The target is the LppU family putative lipoprotein from Mycolicibacterium.

Target sequence: MQAGDCLKMSGTFERPEATRAVCGSDESNYKVLSTVTDSDLCPVDVDTYYSVRSAFSDETQTLCLDIDWIVGGCMNVDPENDSDPYRVDCADSSAPHRQRATEVLRGVSNVDQCASGVGYAYSERQFTVCVEDVS

Starting binder sequence: QIYQKARRKDKIILRAGDDYMIIRKEGDRVRGVLVNEATGEVKEVNMKKDAEAFDNRKFNFEDFEKKRRKYLQ

Folding the sequences together gives this model.
């Protein structure tokens, strides 16, 4: 895995699984920002990270991950943060927490400039993904 | 043994086999719970209650292993 690759994070929060996915595809929920040895090397504002250390190696590999938002597309986002977001048709009523990405604001790390007032701010990297609830 | 670690905003998970620890940041406090899935054993973990430690990613695999051995044998 390297920066710019995408993946599907799945399984439970307690037992995460990661597999490669095509960016923007139905299977992709995260995009790799960078690959580092330790999670403290990720920007503090990444959406998540995933680290593995094998029994055959003392070497840890960590993927620094952002949600693979596509402007105009929808993700189901768990308000309790107990499961990973997943890509979904904006009209899919079986997904209870659908959010459409509406805009990416550069140089801004708050949601006040989002039309909806809702979004995800990235304080270190200074950008904001504006969303709207469509559920 | 394969070790996994992941984070979702105010939660961190660390796992090795049937043992996992969930760390939650709640305001200025940090709470930790250690679980063995095979036995159903659940232990509250003494986390120095330092939200700054959570933000600085001080909860690593080495600390997890020490807590796992201490609380779950």

All structures and outcomes here are computed, not measured, and real binding may differ.

The first design changes binder Lys5 to Phe, Arg7 to Val and Tyr20 to Lys. Lys5 hydrogen-bonds to the target's Ser39, both Lys5 and Arg7 lie against its Tyr49, and Tyr20 meets its Glu14. Would this design outcompete the starting one?

Prediction: No, it would plausibly lose by a wide margin. It finds no reliable placement on the target, and no single replacement can be blamed.

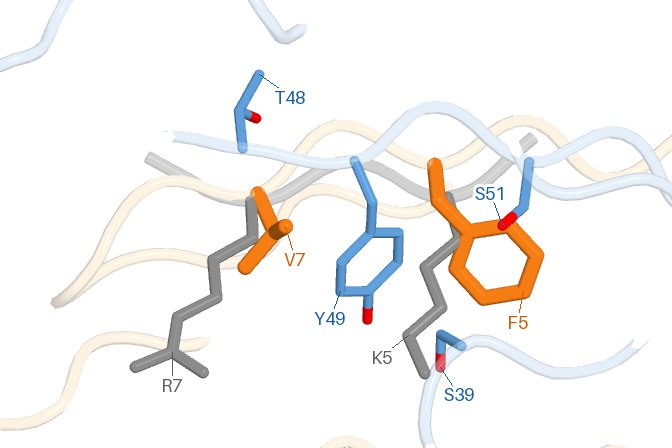
Lys5 to Phe and Arg7 to Val near target Ser39, Thr48, Tyr49 and Ser51, with old side chains gray, new ones orange and target residues blue. In every panel, a dashed line is a polar contact in that particular model; the text goes by what most predictions agree on, which may be fewer bonds.

Arg8, on the binder's first strand, touches the target's Phe13, Asn81 and Ser83 and forms a salt bridge with its Asp84. Would skipping Arg8 to Leu mean missing a better binder?

Prediction: No, expected binding declines sharply, and the docking becomes uncertain. Leucine probably lacks the reach and charge this acidic loop calls for.

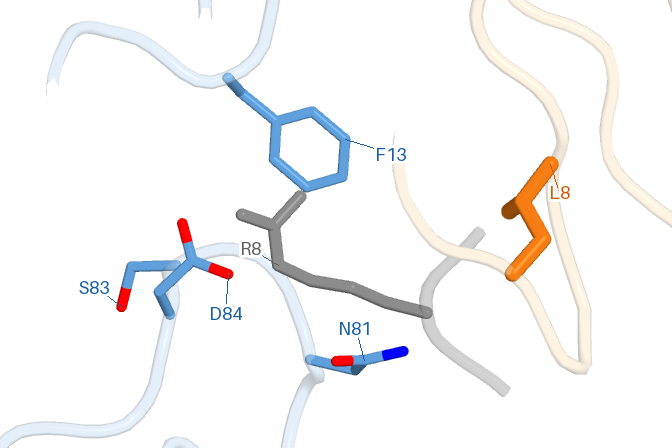
Arg8 to Leu beside target Phe13, Asn81, Ser83 and Asp84.

Binder Ala6, on the same strand, only grazes the target's Phe13, Pro16, Tyr49 and Tyr50. Is Ala6 to Tyr predicted to be an improvement?

Prediction: Yes, a large one, and it is carried forward. The ring nestles among the target's Met9, Phe13, Pro16 and Tyr50 and hydrogen-bonds to its Asp84. Tyrosine seems to fill a mostly nonpolar hollow while offering a hydroxyl to the acid.

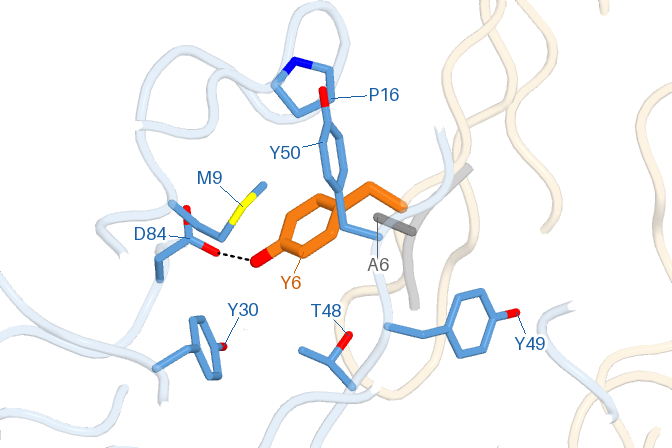
Ala6 to Tyr among target Met9, Pro16, Tyr50 and Asp84.

Tyr20, on the binder's third strand, rests against the target's Glu14. Does Tyr20 to Arg improve affinity over the best design so far?

Prediction: No, modelled affinity drops steeply. Arginine still touches target Glu14 but forms no salt bridge, and binder Asp18 loses its pairing with target Arg15. The ring may support this region better than a flexible, positive side chain does.

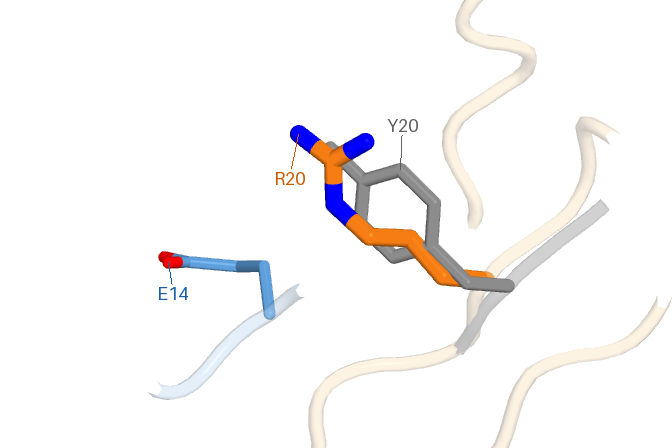
Tyr20 to Arg next to target Glu14.

Binder Lys5 hydrogen-bonds to the target's Ser39 and lies along its Tyr49 and Ser51. Would Lys5 to Tyr outcompete the best design so far?

Prediction: No, it would plausibly lose. Tyrosine keeps the backbone pairing with target Ser51 and trades the Ser39 hydrogen bond for one to Tyr49. A rigid ring may suit this surface less well than a slender chain.

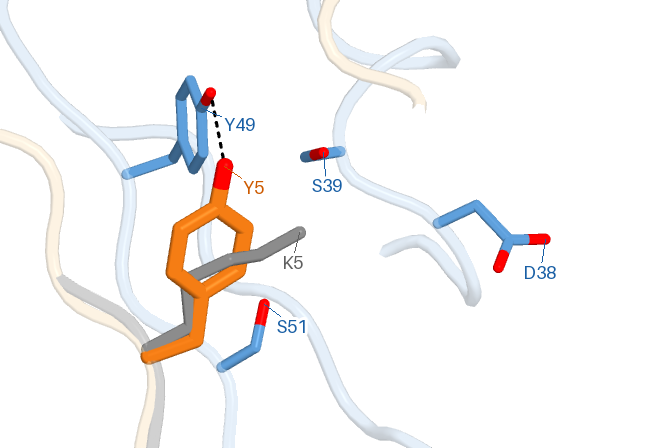
Lys5 to Tyr near target Ser39, Tyr49 and Ser51.

Gln4, on the binder's first strand, hydrogen-bonds to the target's Tyr50 and the backbone of its Pro16. Would leaving out Gln4 to Ser mean overlooking a better binder?

Prediction: No, computed binding declines. Serine makes neither bond and only brushes the target's strand, probably because it is too short.

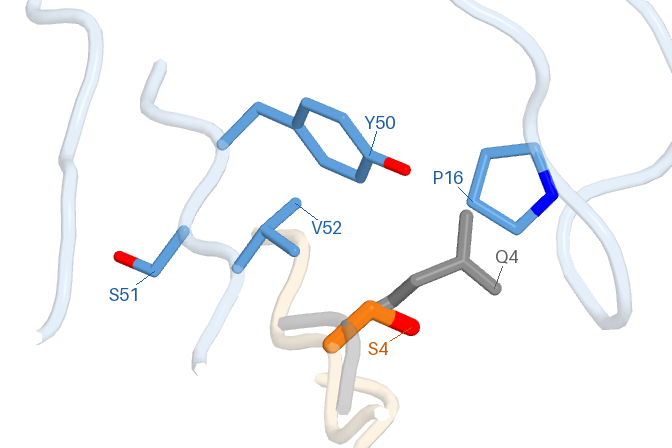
Gln4 to Ser near target Pro16, Tyr50, Ser51 and Val52.

Lys11, on the binder's second strand, leans on the target's Phe13 and forms a salt bridge with its Asp82. Is Lys11 to Phe predicted to improve on the best design so far?

Prediction: No, it is a large step backward. The ring touches target Phe13, but the salt bridge disappears and binder Tyr6 loses its own Phe13 contact. Aromatic contact apparently cannot substitute for the charge.

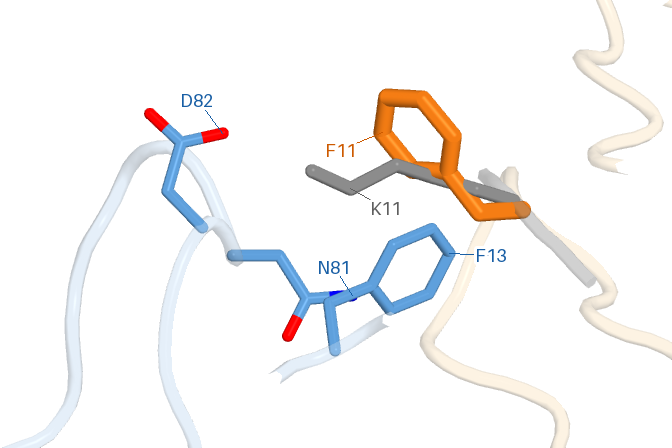
Lys11 to Phe beside target Phe13, Asn81 and Asp82.

Binder Arg8 now touches the target's Phe13 and its loop from Asn81 to Asp84, bonding to the Asp82 backbone and the Asp84 side chain. Does Arg8 to Tyr raise affinity?

Prediction: No, expected affinity falls greatly. Tyrosine reaches the target's Phe13, Asn81 and Pro85 but makes neither bond. As with leucine, bulk without positive charge seems a poor match.

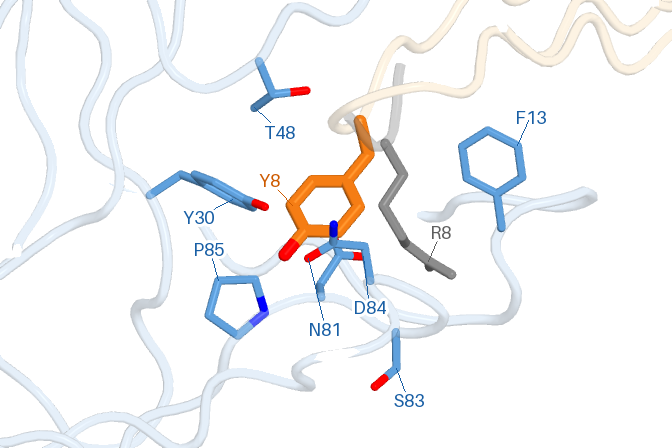
Arg8 to Tyr near target Phe13, Asn81, Asp84 and Pro85.

Gly17, in a binder loop, makes only glancing contact with the target's Arg15. Would Gly17 to Leu outcompete the best design so far?

Prediction: No, it would plausibly lose badly, and its position on the target is uncertain. Contacts do not explain this, though the turn may need a backbone shape that glycine adopts most easily.

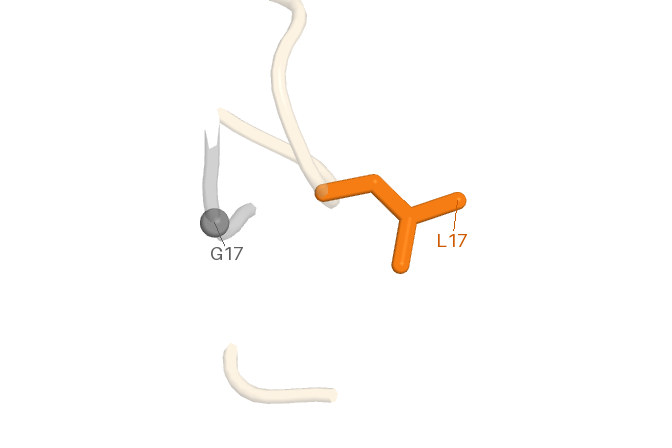
Gly17 to Leu, with no target residue close enough to be drawn.

The binder's Arg15, on its second strand, hydrogen-bonds to the backbone of target Glu14 and lies against the target's own Arg15, despite their like charges. Would passing over binder Arg15 to Glu mean missing a better binder?

Prediction: No, computed binding declines sharply, with no dependable docking. Glutamate cannot donate that hydrogen bond, and it brings negative charge near target Glu14, which may outweigh any relief from repulsion.

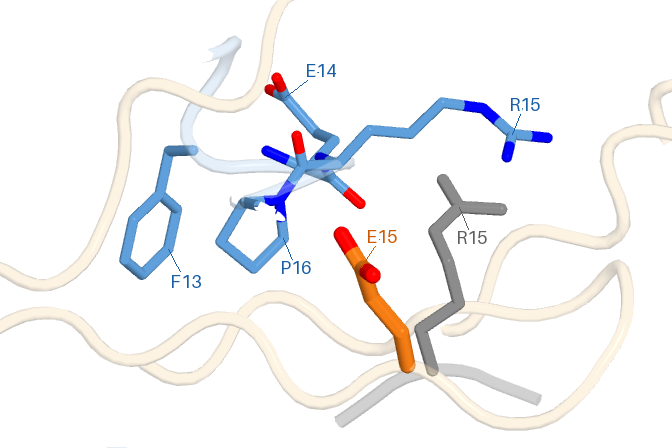
Binder Arg15 to Glu, laid onto the earlier design's pose, near target Phe13, Glu14, Arg15 and Pro16.

Binder Lys11 still links the target's Phe13 and Asp82. Is Lys11 to Val predicted to be an improvement?

Prediction: No, a step backward, though a smaller one than with phenylalanine. Valine also keeps the Phe13 contact and gives up the salt bridge, again suggesting that the charge matters.

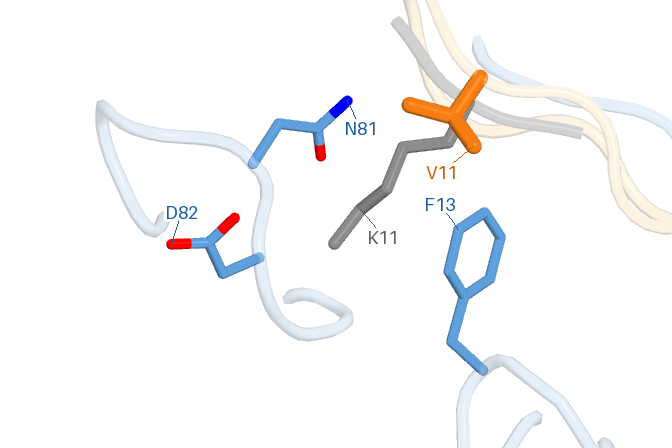
Lys11 to Val beside target Phe13, Asn81 and Asp82.

Arg57, in a binder loop, hydrogen-bonds to the backbone of the target's Ser39 and Cys42 and touches its Asp40 and Tyr49. Does Arg57 to Tyr improve affinity?

Prediction: No, modelled affinity is steady. Tyrosine loses the hydrogen bonds but still covers target Ser39, Asp40 and Tyr49, which may be enough here. Arginine stays.

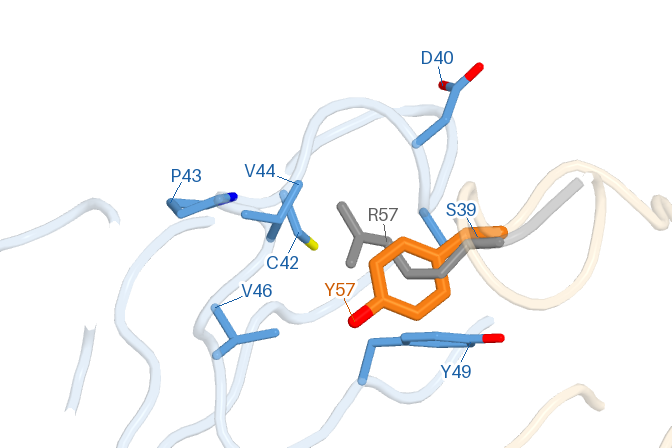
Arg57 to Tyr near target Ser39, Asp40, Cys42 and Tyr49.

The next design combines binder Lys5 to Met, Ile13 to Ala and Asp55 to Glu. Lys5 contacts the target's Ser39, Tyr49 and Ser51, Ile13 on the second strand meets its Phe13, Glu14 and Pro16, and helical Asp55 has no lasting target contact. Would this outcompete the best design so far?

Prediction: Yes, plausibly by a wide margin, and all three replacements are carried forward. Met5 lies along target Tyr49 and Ser51 without the Ser39 bond, Ala13 touches only Phe13, and Glu55 still has no steady partner. Binder Arg7 gains a hydrogen bond to target Tyr49, and binder Lys9 a salt bridge with target Asp47. The binder may seat itself better, but the credit cannot be divided.

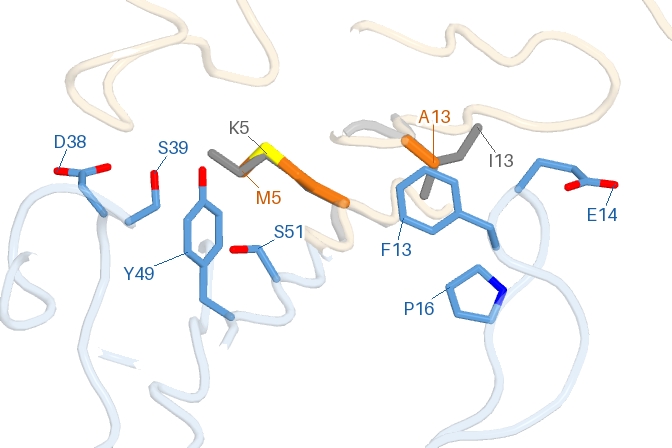
Lys5 to Met and Ile13 to Ala near target Phe13, Glu14, Pro16, Ser39, Tyr49 and Ser51.

Asp10, in the loop between the binder's first two strands, only skims the target's Asn81. Would dropping Asp10 to Leu mean missing a better binder?

Prediction: No, expected binding declines greatly. Leucine makes just as little contact, but the binder shifts, and its Lys9 and Lys11 lose their bonds to target Asp47 and Glu80, respectively. Aspartate may shape the turn that positions both lysines.

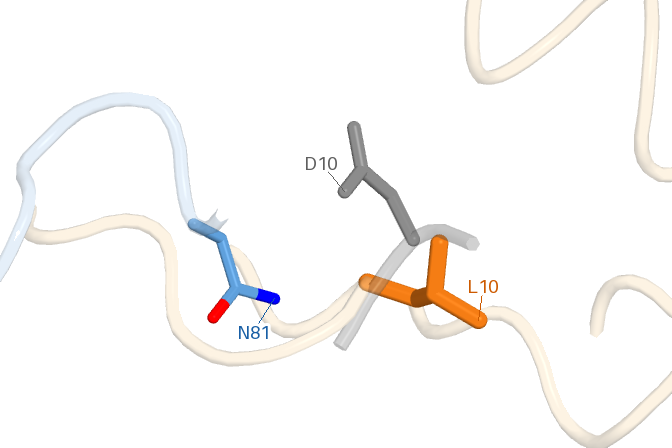
Asp10 to Leu near target Asn81.

Phe61, on the binder's second helix, sits against the target's Ser51, Arg53 and Thr60. Is Phe61 to Val predicted to improve on the best design so far?

Prediction: No, they are roughly equal, and phenylalanine stays. Valine hardly reaches target Arg53 and Thr60, while binder Ile2 gains contact with target Ser54. The ring's contacts appear dispensable.

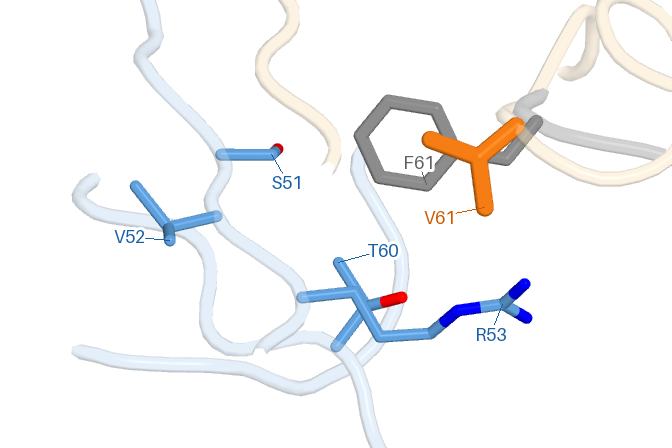
Phe61 to Val near target Ser51, Arg53 and Thr60.

Binder Gln4 now rests on the target's Pro16 as well as hydrogen-bonding to its backbone and to Tyr50. Does Gln4 to Asp improve affinity?

Prediction: No, computed affinity holds level, and glutamine stays. Aspartate lets go of target Pro16 but keeps a hydrogen bond to Tyr50. Serine lost both in an earlier design, so the Tyr50 bond may be the more important.

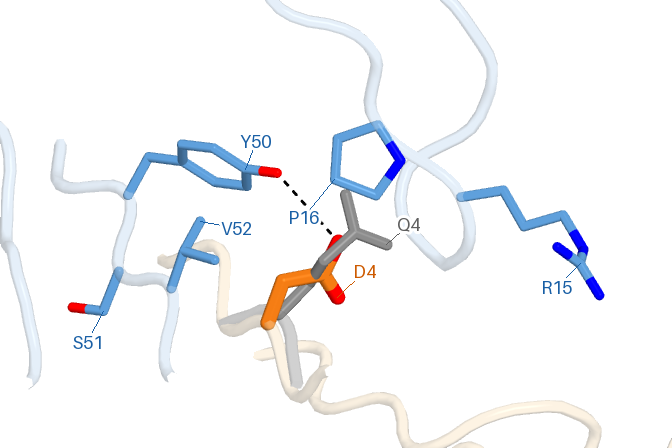
Gln4 to Asp near target Pro16 and Tyr50.

Another design changes binder Arg8 to Ser, Lys11 to Arg and Arg15 to Gln. The old residues pair with the target's Asp84, Asp82 and Glu14 backbone, respectively. Would it outcompete the best design so far?

Prediction: No, it would plausibly lose heavily. Arg11 preserves the salt bridge to target Asp82, but Ser8 touches only target Phe13, and Gln15 lacks the bond to target Glu14. Both losses echo earlier designs, though neither is isolated here.

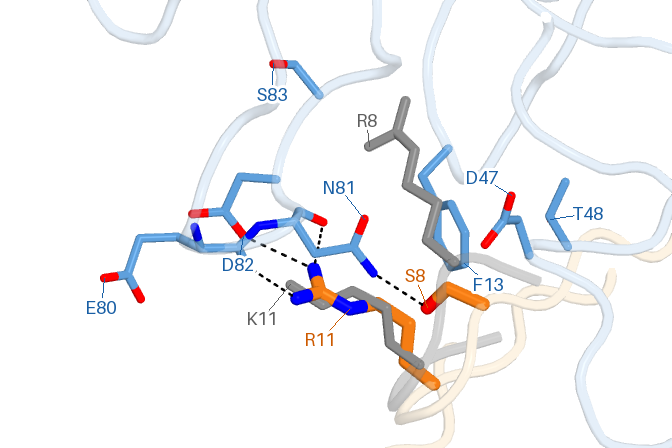
Arg8 to Ser and Lys11 to Arg near target Phe13, Glu80, Asn81 and Asp82.

Now consider binder Met5 to Ile, Arg8 to Lys and Ala13 to Leu. Met5 lies on the target's Tyr49 and Ser51, Arg8 grips its loop from Asn81 to Asp84, and Ala13 meets its Phe13. Would omitting this design mean missing a better binder?

Prediction: No, modelled binding falls sharply. Ile5 loses target Tyr49, Lys8 keeps the Asp84 salt bridge but not the Asp82 backbone bond, and Leu13 spreads onto Glu14 and Pro16. Binder Lys9 also parts from target Asp47. Any of the replacements could be responsible, but keeping the charge at position 8 does not rescue this combination.

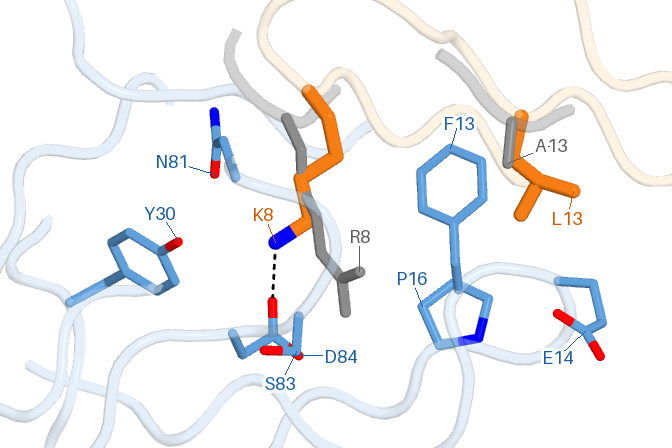
Arg8 to Lys and Ala13 to Leu near target Phe13, Glu14, Pro16, Asn81 and Asp84.

Gln1, at the binder's tip, lightly brushes the target's Arg53, Ser54 and Ala55. Is Gln1 to Leu predicted to be an improvement?

Prediction: No, it is about equal, and glutamine stays. Leucine forms a backbone hydrogen bond with target Ala55, while contacts elsewhere come and go. The side chain probably matters little here.

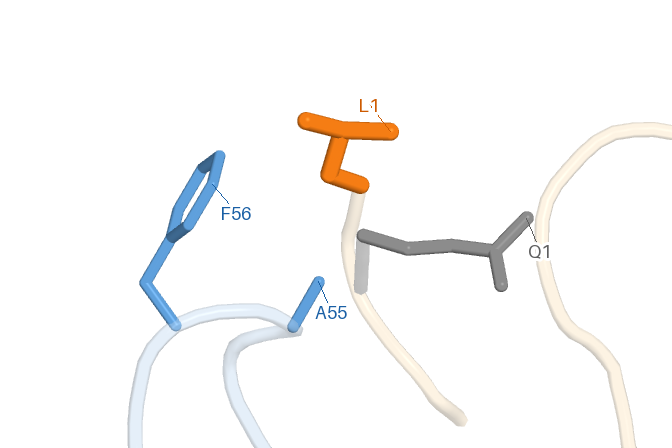
Gln1 to Leu near target Ala55 and Phe56.

The best design overall carries Ala6 to Tyr, Lys5 to Met, Ile13 to Ala and Asp55 to Glu. It is predicted to bind far better than the start, with a confidently modelled interface.

Final binder sequence: QIYQMYRRKDKIALRAGDDYMIIRKEGDRVRGVLVNEATGEVKEVNMKKDAEAFENRKFNFEDFEKKRRKYLQ

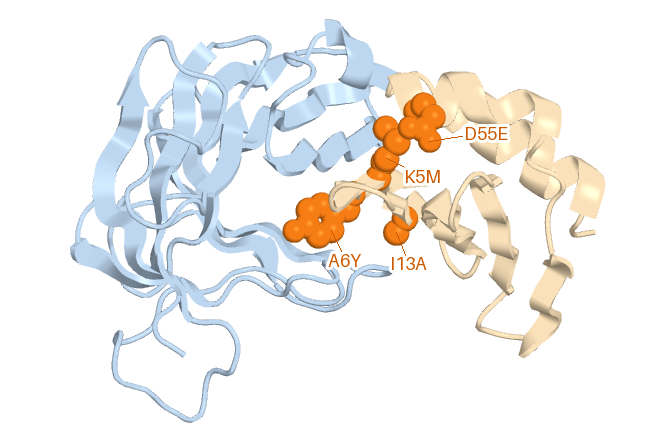
The whole final complex, with the target pale blue, the binder pale orange and side chains that differ from the start as orange spheres.

The predictions favor a binder whose first strand pairs, backbone to backbone, with the target's Tyr49, Ser51 and Arg53. From that strand, Tyr6 fills the hollow among target Met9, Phe13, Pro16 and Tyr50, and position 4 needs a polar group that reaches Tyr50. Binder Arg8 and Lys11 supply long, positive side chains for the target's Asp84 and Asp82, while binder Arg15 and Tyr20 suit the region around its Glu14. Flexible Met5 and small Ala13 are favored, though only as a set with Glu55.

The predictions argue against uncharged side chains at binder positions 8 and 11, a ring at 5, an acid at 15, a positive charge at 20, and leucine in place of Asp10 or Gly17, little as those two touch the target. Positions 1, 57 and 61 tolerate the replacements tried, with no expected gain.